Mutating a nanobody against an XRE-family transcriptional regulator

Target, a Hyphomicrobiales regulator with an XRE-family helix-turn-helix domain: MSDTKKAPNDVDRHVGTRIRMRRTMLGMSQEKLGEALGITFQQVQKYEKGTNRVSASRLQQISTTLGVTIDYFYAGAEAATAGAGGFAEGAAAPYEADILTGESLKLLRSFNKIRDARVRRKLAELAAAIAGSSDE

Starting nanobody: QVQLVESGGGLVQAGGSLRLSCAASGYTSSINVMGWYRQAPGKERELVAGIIIISGLTYYADSVKGRFTISRDNAKNTVYLQMNSLKPEDTAVYYCAAELRGSYLKLYWGQGTQVTVSS

Co-folded model of the target and the binder:
Amino acid sequence: MSDTKKAPNDVDRHVGTRIRMRRTMLGMSQEKLGEALGITFQQVQKYEKGTNRVSASRLQQISTTLGVTIDYFYAGAEAATAGAGGFAEGAAAPYEADILTGESLKLLRSFNKIRDARVRRKLAELAAAIAGSSDE
Amino acid sequence: QVQLVESGGGLVQAGGSLRLSCAASGYTSSINVMGWYRQAPGKERELVAGIIIISGLTYYADSVKGRFTISRDNAKNTVYLQMNSLKPEDTAVYYCAAELRGSYLKLYWGQGTQVTVSS
């Protein structure tokens, strides 16, 4: 019997990342999401990390609670599942998205408040330039 | 583009009540989420309450749960924040926010309304 490692698969981690992104964008805590779903915040944490697979019925409940469609949680996952090796191998982005910090999320929320798309683009270009120059 | 206009702020003694209103115009059929945030001097803007328009589901910050109620007029694009049992710690500029369907990463903001709770 093989049960030594129940590592989350790439789709479970992707869904969890999308849940966390939506919840934090709304400003909702894990405790609040748990209250809205009738589950503990520890269960919310497990869903967001992808260590627990979210059942279809639970994901529908989460989608209603967070005001998104089911498709929101799978955006980008088709590329991950269809080319799972390529996306996971070439990007590593899905699991690193699970470690977004409070500072990064605050920056993203502030960035999204900028109404002028040209200003957003220039800010993104500035951040990239700073990140590149700091490698020296 | 959506416009949000807050009203109902003012000065009130601790223990008192206020009701804030936020009227939305422009792209109102696309509004997916509406909510209230607040920012006290020297502090970051924080969630107070939100409502998911299609389901009517509401959510609150722990600091206001049981004292504040968000509601929506079904016939209008207006949300309300009923604030009861006000405390001096509730003193802040209160901002209405809205999200349009399909733009899940962008919030539109009103200009804010001052709420001051004196002890």
């Amino acid at each position: 019997m093989s049960d030594t490692k129940k590592a989350p698969n790439d789709v479970d981690r992707h869904v969890g990342t999308r849940i966390r992104m939506r919840r934090t964008m709304l400003g909702m805590s894990q405790e609040k999401l748990g209250e809205a779903l009738g589950i503990t915040f520890q269960q919310v944490q497990k869903y967001e990390k992808g260590t627990n697979r979210v059942s279809a019925s639970r994901l529908q409940q989460i989608s209603t609670t967070l005001g998104v469609t089911i498709d929101y949680f799978y955006a980008g996952a088709e590329a991950a599942t269809a080319g799972a090796g390529g996306f996971a191998e070439g990007a590593a982005a899905p699991y690193e998205a699970d470690i977004l910090t409070g500072e990064s999320l605050k920056l993203l929320r502030s960035f999204n408040k900028i109404r002028d798309a040209r200003v957003r683009r220039k800010l993104a270009e500035l951040a990239a330039a700073i990140a590149g120059s700091s490698d020296e | 583009q959506v416009q949000l206009v807050e009203s109902g702020g003012g000065l009130v003694q601790a223990g008192g009540s206020l009701r804030l209103s936020c009227a939305a115009s422009g792209y109102t059929s696309s509004i997916n989420v509406m909510g209230w945030y607040r920012q006290a001097p020297g502090k970051e803007r924080e969630l107070v309450a939100g409502i998911i328009i299609i389901s009517g589901l509401t959510y609150y910050a722990d600091s206001v749960k049981g004292r504040f109620t968000i509601s929506r007029d079904n016939a209008k694009n207006t949300v309300y924040l009923q604030m009861n049992s006000l405390k001096p710690e509730d003193t802040a500029v209160y901002y209405c926010a809205a999200e349009l369907r399909g733009s899940y990463l962008k919030l539109y903001w009103g200009q804010g309304t001052q709420v001051t709770v004196s002890s």

The site centers on the target's helical residues R22, M25, L26, L66 and Y72 and its loop residues G27, M28, G67 and V68. With both chains numbered sequentially, the nanobody's CDR1 places V33 on target L26, while N32 hydrogen-bonds to the backbone of target G67. In CDR2, I52 rests on target L66, and Y59 on target L26 and M28. In CDR3, E99 forms a salt bridge with target R22, and Y104 lies against target R22, V68 and Y72.

All structures and binding changes here come from computation, not experiment. Every mutation is in the nanobody, and each design is compared with its parent, the best design up to that point.

The first design combines R to L at position 101 with K to L at position 106, and it is predicted to stabilize the complex. Neither original CDR3 residue has a steady contact. L101 has none either, and L106 only grazes target M25 and N112. The pose shifts, though: nanobody L105 reaches target F111, W109 meets target N112, and the backbone of L107 hydrogen-bonds to target R120. Shedding positive charge may help near an arginine-rich surface, but neither mutation can be credited alone. Both carry forward.

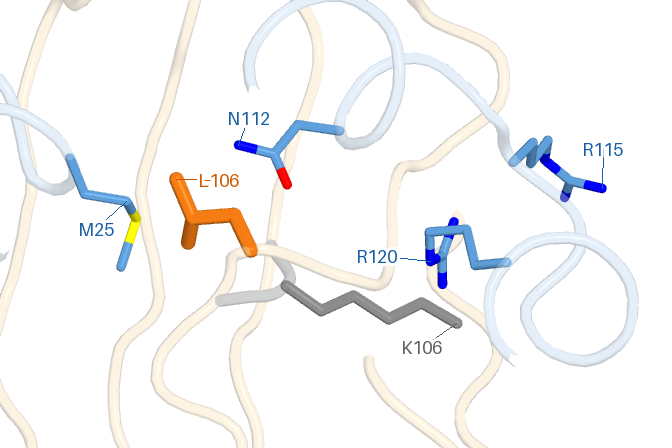
K to L at position 106 near target M25, N112, R115 and R120, with the old side chain gray, the new one orange and the target's residues blue. These views use one predicted model apiece and draw its polar contacts as dashes; some don't hold up in repeat predictions, and the text doesn't count them.

V to Y at position 33 is computed to be strongly unfavorable. The parent's valine sits against target L26, whereas the tyrosine design has no reliable pose. A large ring probably cannot fit where the compact valine does.

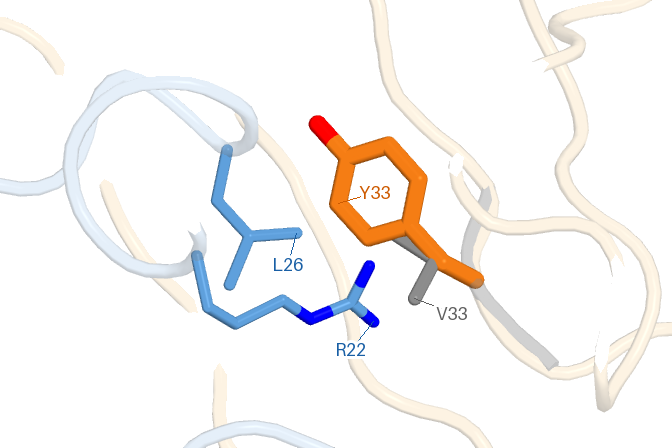
V to Y at position 33, laid onto the parent's pose, with target R22 and L26.

With L to N at position 57, the design is inferior by the score. This CDR2 leucine contacts target A36 and T65, while asparagine only brushes T64 and T65. The pose moves, and CDR3 gives up its contacts with target F111 and R120, although its L107 finds target L108. A polar amide seems a poor match for the methyl groups that the leucine covers.

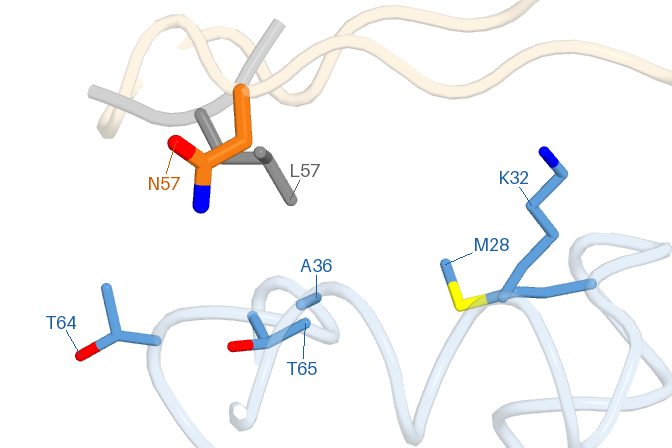
L to N at position 57, with target M28, K32, A36, T64 and T65.

L to P at position 107 is predicted to destabilize the complex. The leucine lies on target F111 and R120 and makes a backbone hydrogen bond to R120, but proline holds no steady contact. Nanobody L105 also leaves target F111, and new contacts with target G67 and T69 do not compensate. Proline lacks a backbone NH and restricts the loop's shape, which may add to the cost of losing the leucine side chain.

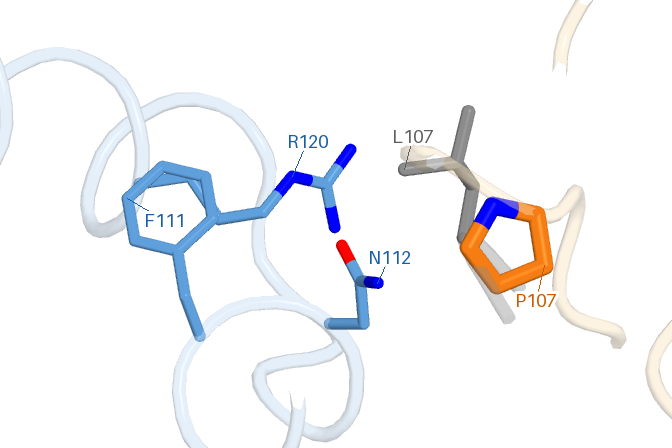
L to P at position 107, with target F111, N112 and R120.

Changing Y to A at position 59 gives a far inferior score. The tyrosine spans target L26, M28 and K32, and with alanine the nanobody cannot be placed with confidence. A methyl group presumably covers too little of this largely nonpolar patch.

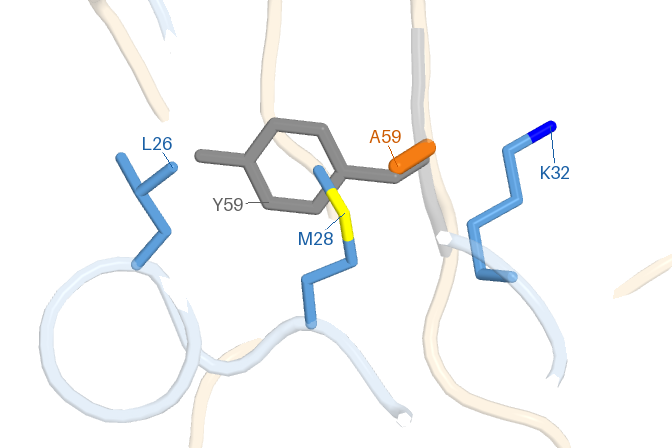
Y to A at position 59, laid onto the parent's pose, with target L26, M28 and K32.

Y to R at position 108 is computed to be roughly neutral. The tyrosine contacts target A117, while the arginine has no steady partner. CDR3 and the neighboring W109 lose contacts with target F111, N112 and R120, and nanobody Y59 gains one with target G27. The contacts do not explain why this costs so little. The parent is kept.

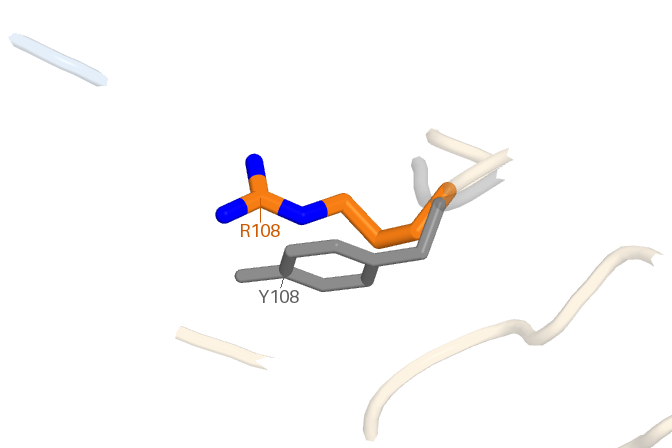
Y to R at position 108, with the parent laid onto the new pose and no target residue close enough to draw.

Pairing Y to G at position 59 with L to P at position 106 is predicted to destabilize the complex severely. No dependable pose remains. Glycine removes the ring that covers target L26, M28 and K32, while proline replaces a leucine only lightly touching target M25 and N112. Given the alanine result, losing the ring could be enough, and the proline's share is unknown.

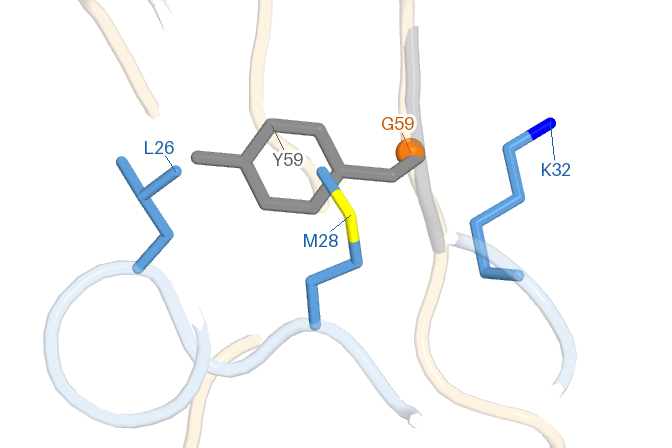
Y to G at position 59, laid onto the parent's pose, with target L26, M28 and K32.

L to V at position 57 is superior by the score. Where leucine presses on target A36 and T65, valine lightly touches those residues along with M28 and K32. Nanobody S55 gains a hydrogen bond to the backbone of target T64, although Y59 leaves target K32 and L105 leaves target F111. The shorter, still hydrophobic side chain may let CDR2 settle closer. This design becomes the parent.

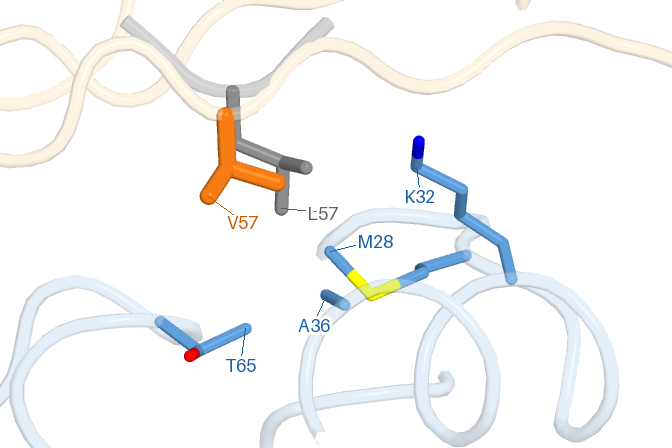
L to V at position 57, with target M28, K32, A36 and T65.

S to N at position 55 comes out as strongly unfavorable in the computation. Asparagine keeps the hydrogen bond to the backbone of target T64 but loses serine's snug contact with that residue, and nanobody I52 comes off target L26. The longer side chain may hold CDR2 away from the surface, so keeping the bond is apparently not enough.

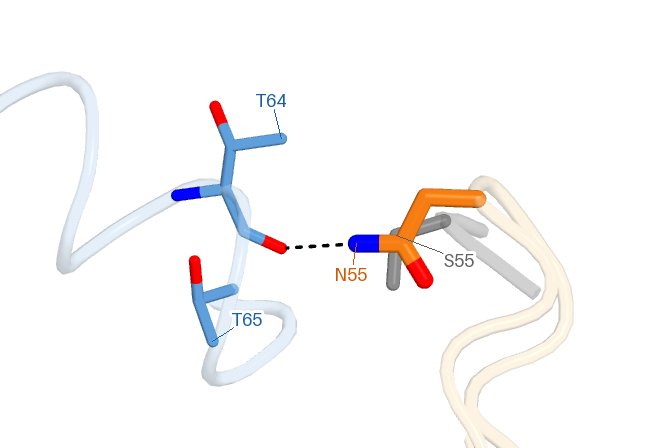
S to N at position 55, with target T64 and T65.

A design with N to D at position 32 and L to Y at position 105 is far inferior by the score. In the parent, N32 hydrogen-bonds to the backbone of target G67 and L105 rests on target M25, but the mutant's placement is uncertain. Aspartate cannot donate a hydrogen bond to a backbone carbonyl as asparagine can, and tyrosine may crowd the target. Either could be responsible.

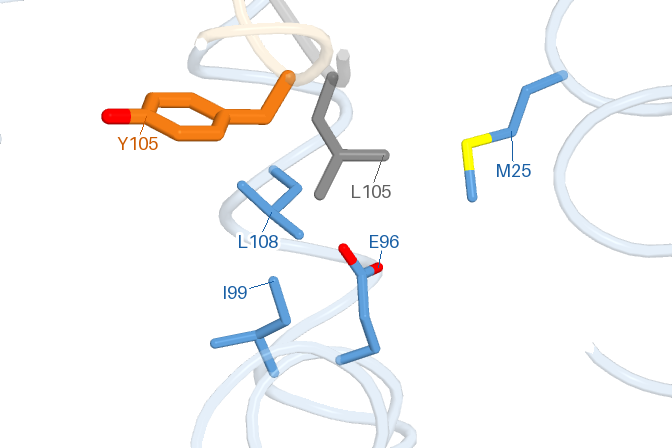
L to Y at position 105, laid onto the parent's pose, with target M25, E96, I99 and L108.

V to A at position 57 is predicted to destabilize the complex greatly. Valine's contacts with target M28, K32, A36 and T65 are light, yet alanine yields no trustworthy pose. Those light contacts seem to matter, and alanine is probably too small to maintain them.

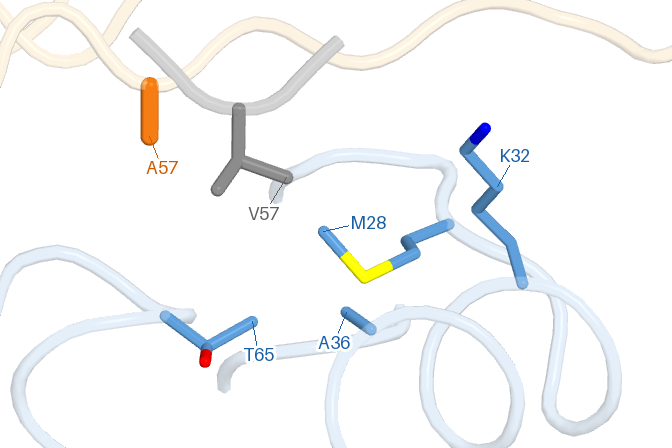
V to A at position 57, with target M28, K32, A36 and T65.

S to N at position 55, now together with S to Y at position 103, is computed to be highly unfavorable. The parent's S55 bonds to target T64 and its S103 has no steady contact, while the mutant has no convincing pose. Since the asparagine does badly alone, this says little about tyrosine at 103.

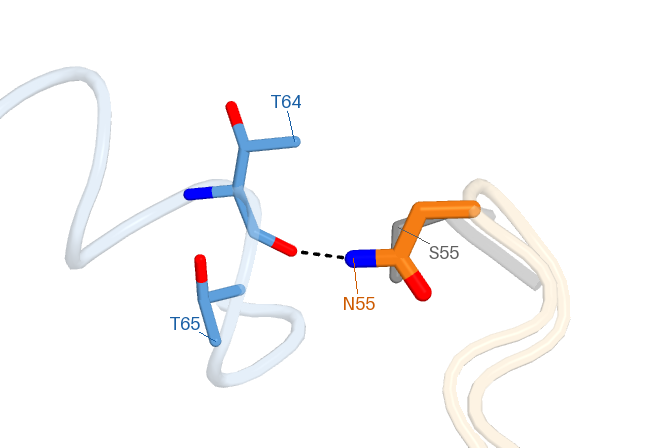
S to N at position 55 in the double mutant, with target T64 and T65.

For V to Y at position 57, the score is much inferior. Valine's fit among target M28, K32, A36 and T65 gives way to an unresolved pose, probably because the ring is too bulky. Taken together, the variants here suggest a narrow preference for a nonpolar side chain of about valine's size.

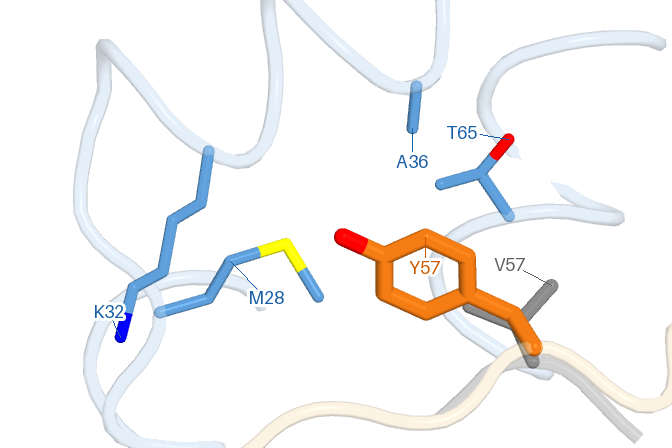
V to Y at position 57, with target M28, K32, A36 and T65.

Y to L at position 108 leaves the predicted stability essentially unchanged, and the parent stays. Tyrosine only skims target R120, and leucine makes no lasting contact. Like the arginine result, this suggests that the side chain contributes little.

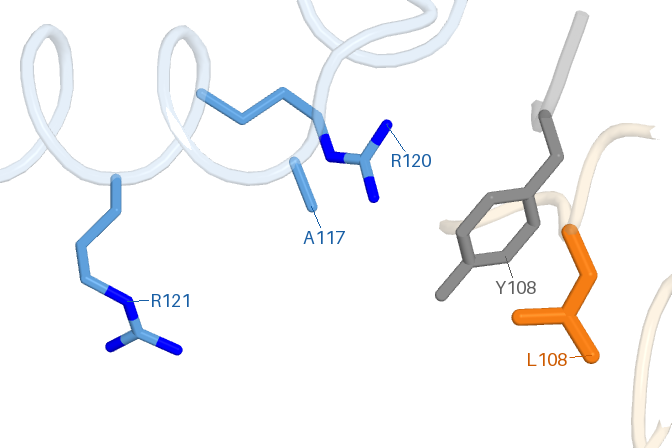
Y to L at position 108, with target A117, R120 and R121.

L to G at position 105 is computed to be favorable and carries forward. The leucine's contact with target M25 is replaced by a hydrogen bond from the glycine backbone to target N112. In this new parent, nanobody L107 also bonds to target N112 through its backbone, and L106 lies on target F111. Glycine's small size and flexibility may let CDR3 bring its main chain up to the helix.

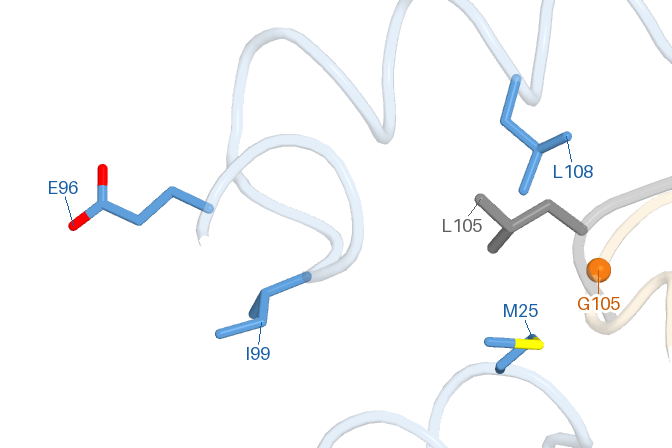
L to G at position 105, with target M25, E96, I99 and L108.

L to S at position 107 is predicted to be strongly destabilizing. Leucine both rests on target N112 and bonds to it, whereas serine makes no steady contact. The pose shifts, separating nanobody Y59 from target G27, Y104 from target R22, and L106 from target F111. Serine could make the same backbone bond, so the leucine side chain probably holds the loop in position.

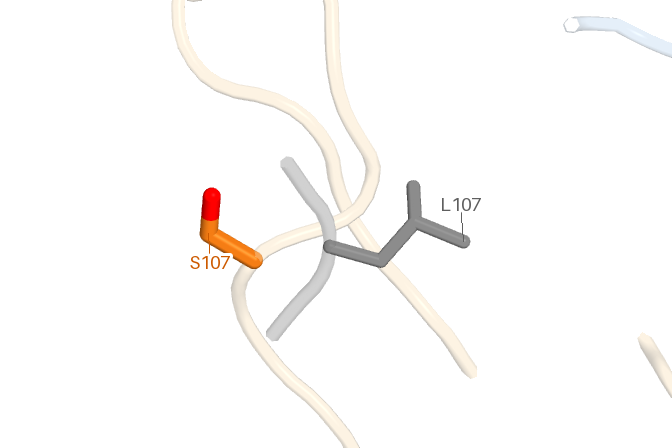
L to S at position 107, with the parent laid onto the new pose and no target residue close enough to draw.

Combining S to R at position 55 with L to F at position 107 is far inferior by the score. Arginine still touches target T64, but its hydrogen bond goes to target T65 instead. Phenylalanine loses leucine's hold on target N112 and only grazes target M25. In the shifted pose, nanobody I52, V57 and Y59 lose target L26, A36 and G27, respectively. Added bulk at either position could be the cause.

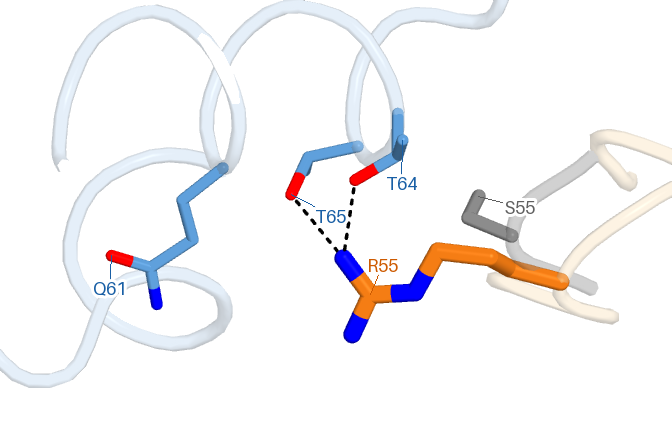
S to R at position 55, with target Q61, T64 and T65.

The best design overall carries L to V at position 57, R to L at 101, L to G at 105 and K to L at 106. It is far superior to the start by the score, and its predicted interface is moderately confident.

Final nanobody: QVQLVESGGGLVQAGGSLRLSCAASGYTSSINVMGWYRQAPGKERELVAGIIIISGVTYYADSVKGRFTISRDNAKNTVYLQMNSLKPEDTAVYYCAAELLGSYGLLYWGQGTQVTVSS

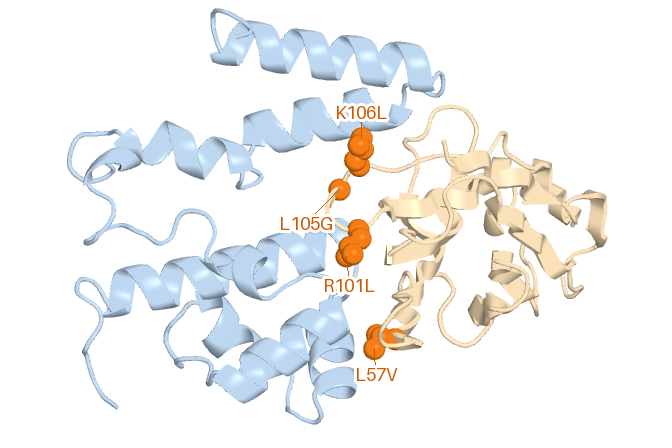
The final complex, with the target pale blue, the nanobody pale orange and the side chains that differ from the start as orange spheres.

For this target, the predictions favor nonpolar side chains of well-matched size around target L26, M28 and A36: a compact valine at nanobody position 33, a broad tyrosine at 59 and valine at 57. Beside them, a small serine at 55 suits the backbone of target T64. In CDR3, they favor glycine at 105 and leucine at 107, both bonding to target N112 through the main chain, with leucine at 106 on target F111. Nanobody E99 and Y104 engage target R22 in both the starting and final models, and N32 bonds to target G67, but none is tested alone. Position 108 tolerates both replacements tried. The predictions argue against tyrosine at 33, trimming the ring at 59, enlarging 55, putting a polar, tiny or aromatic residue at 57, and using proline or serine at 107.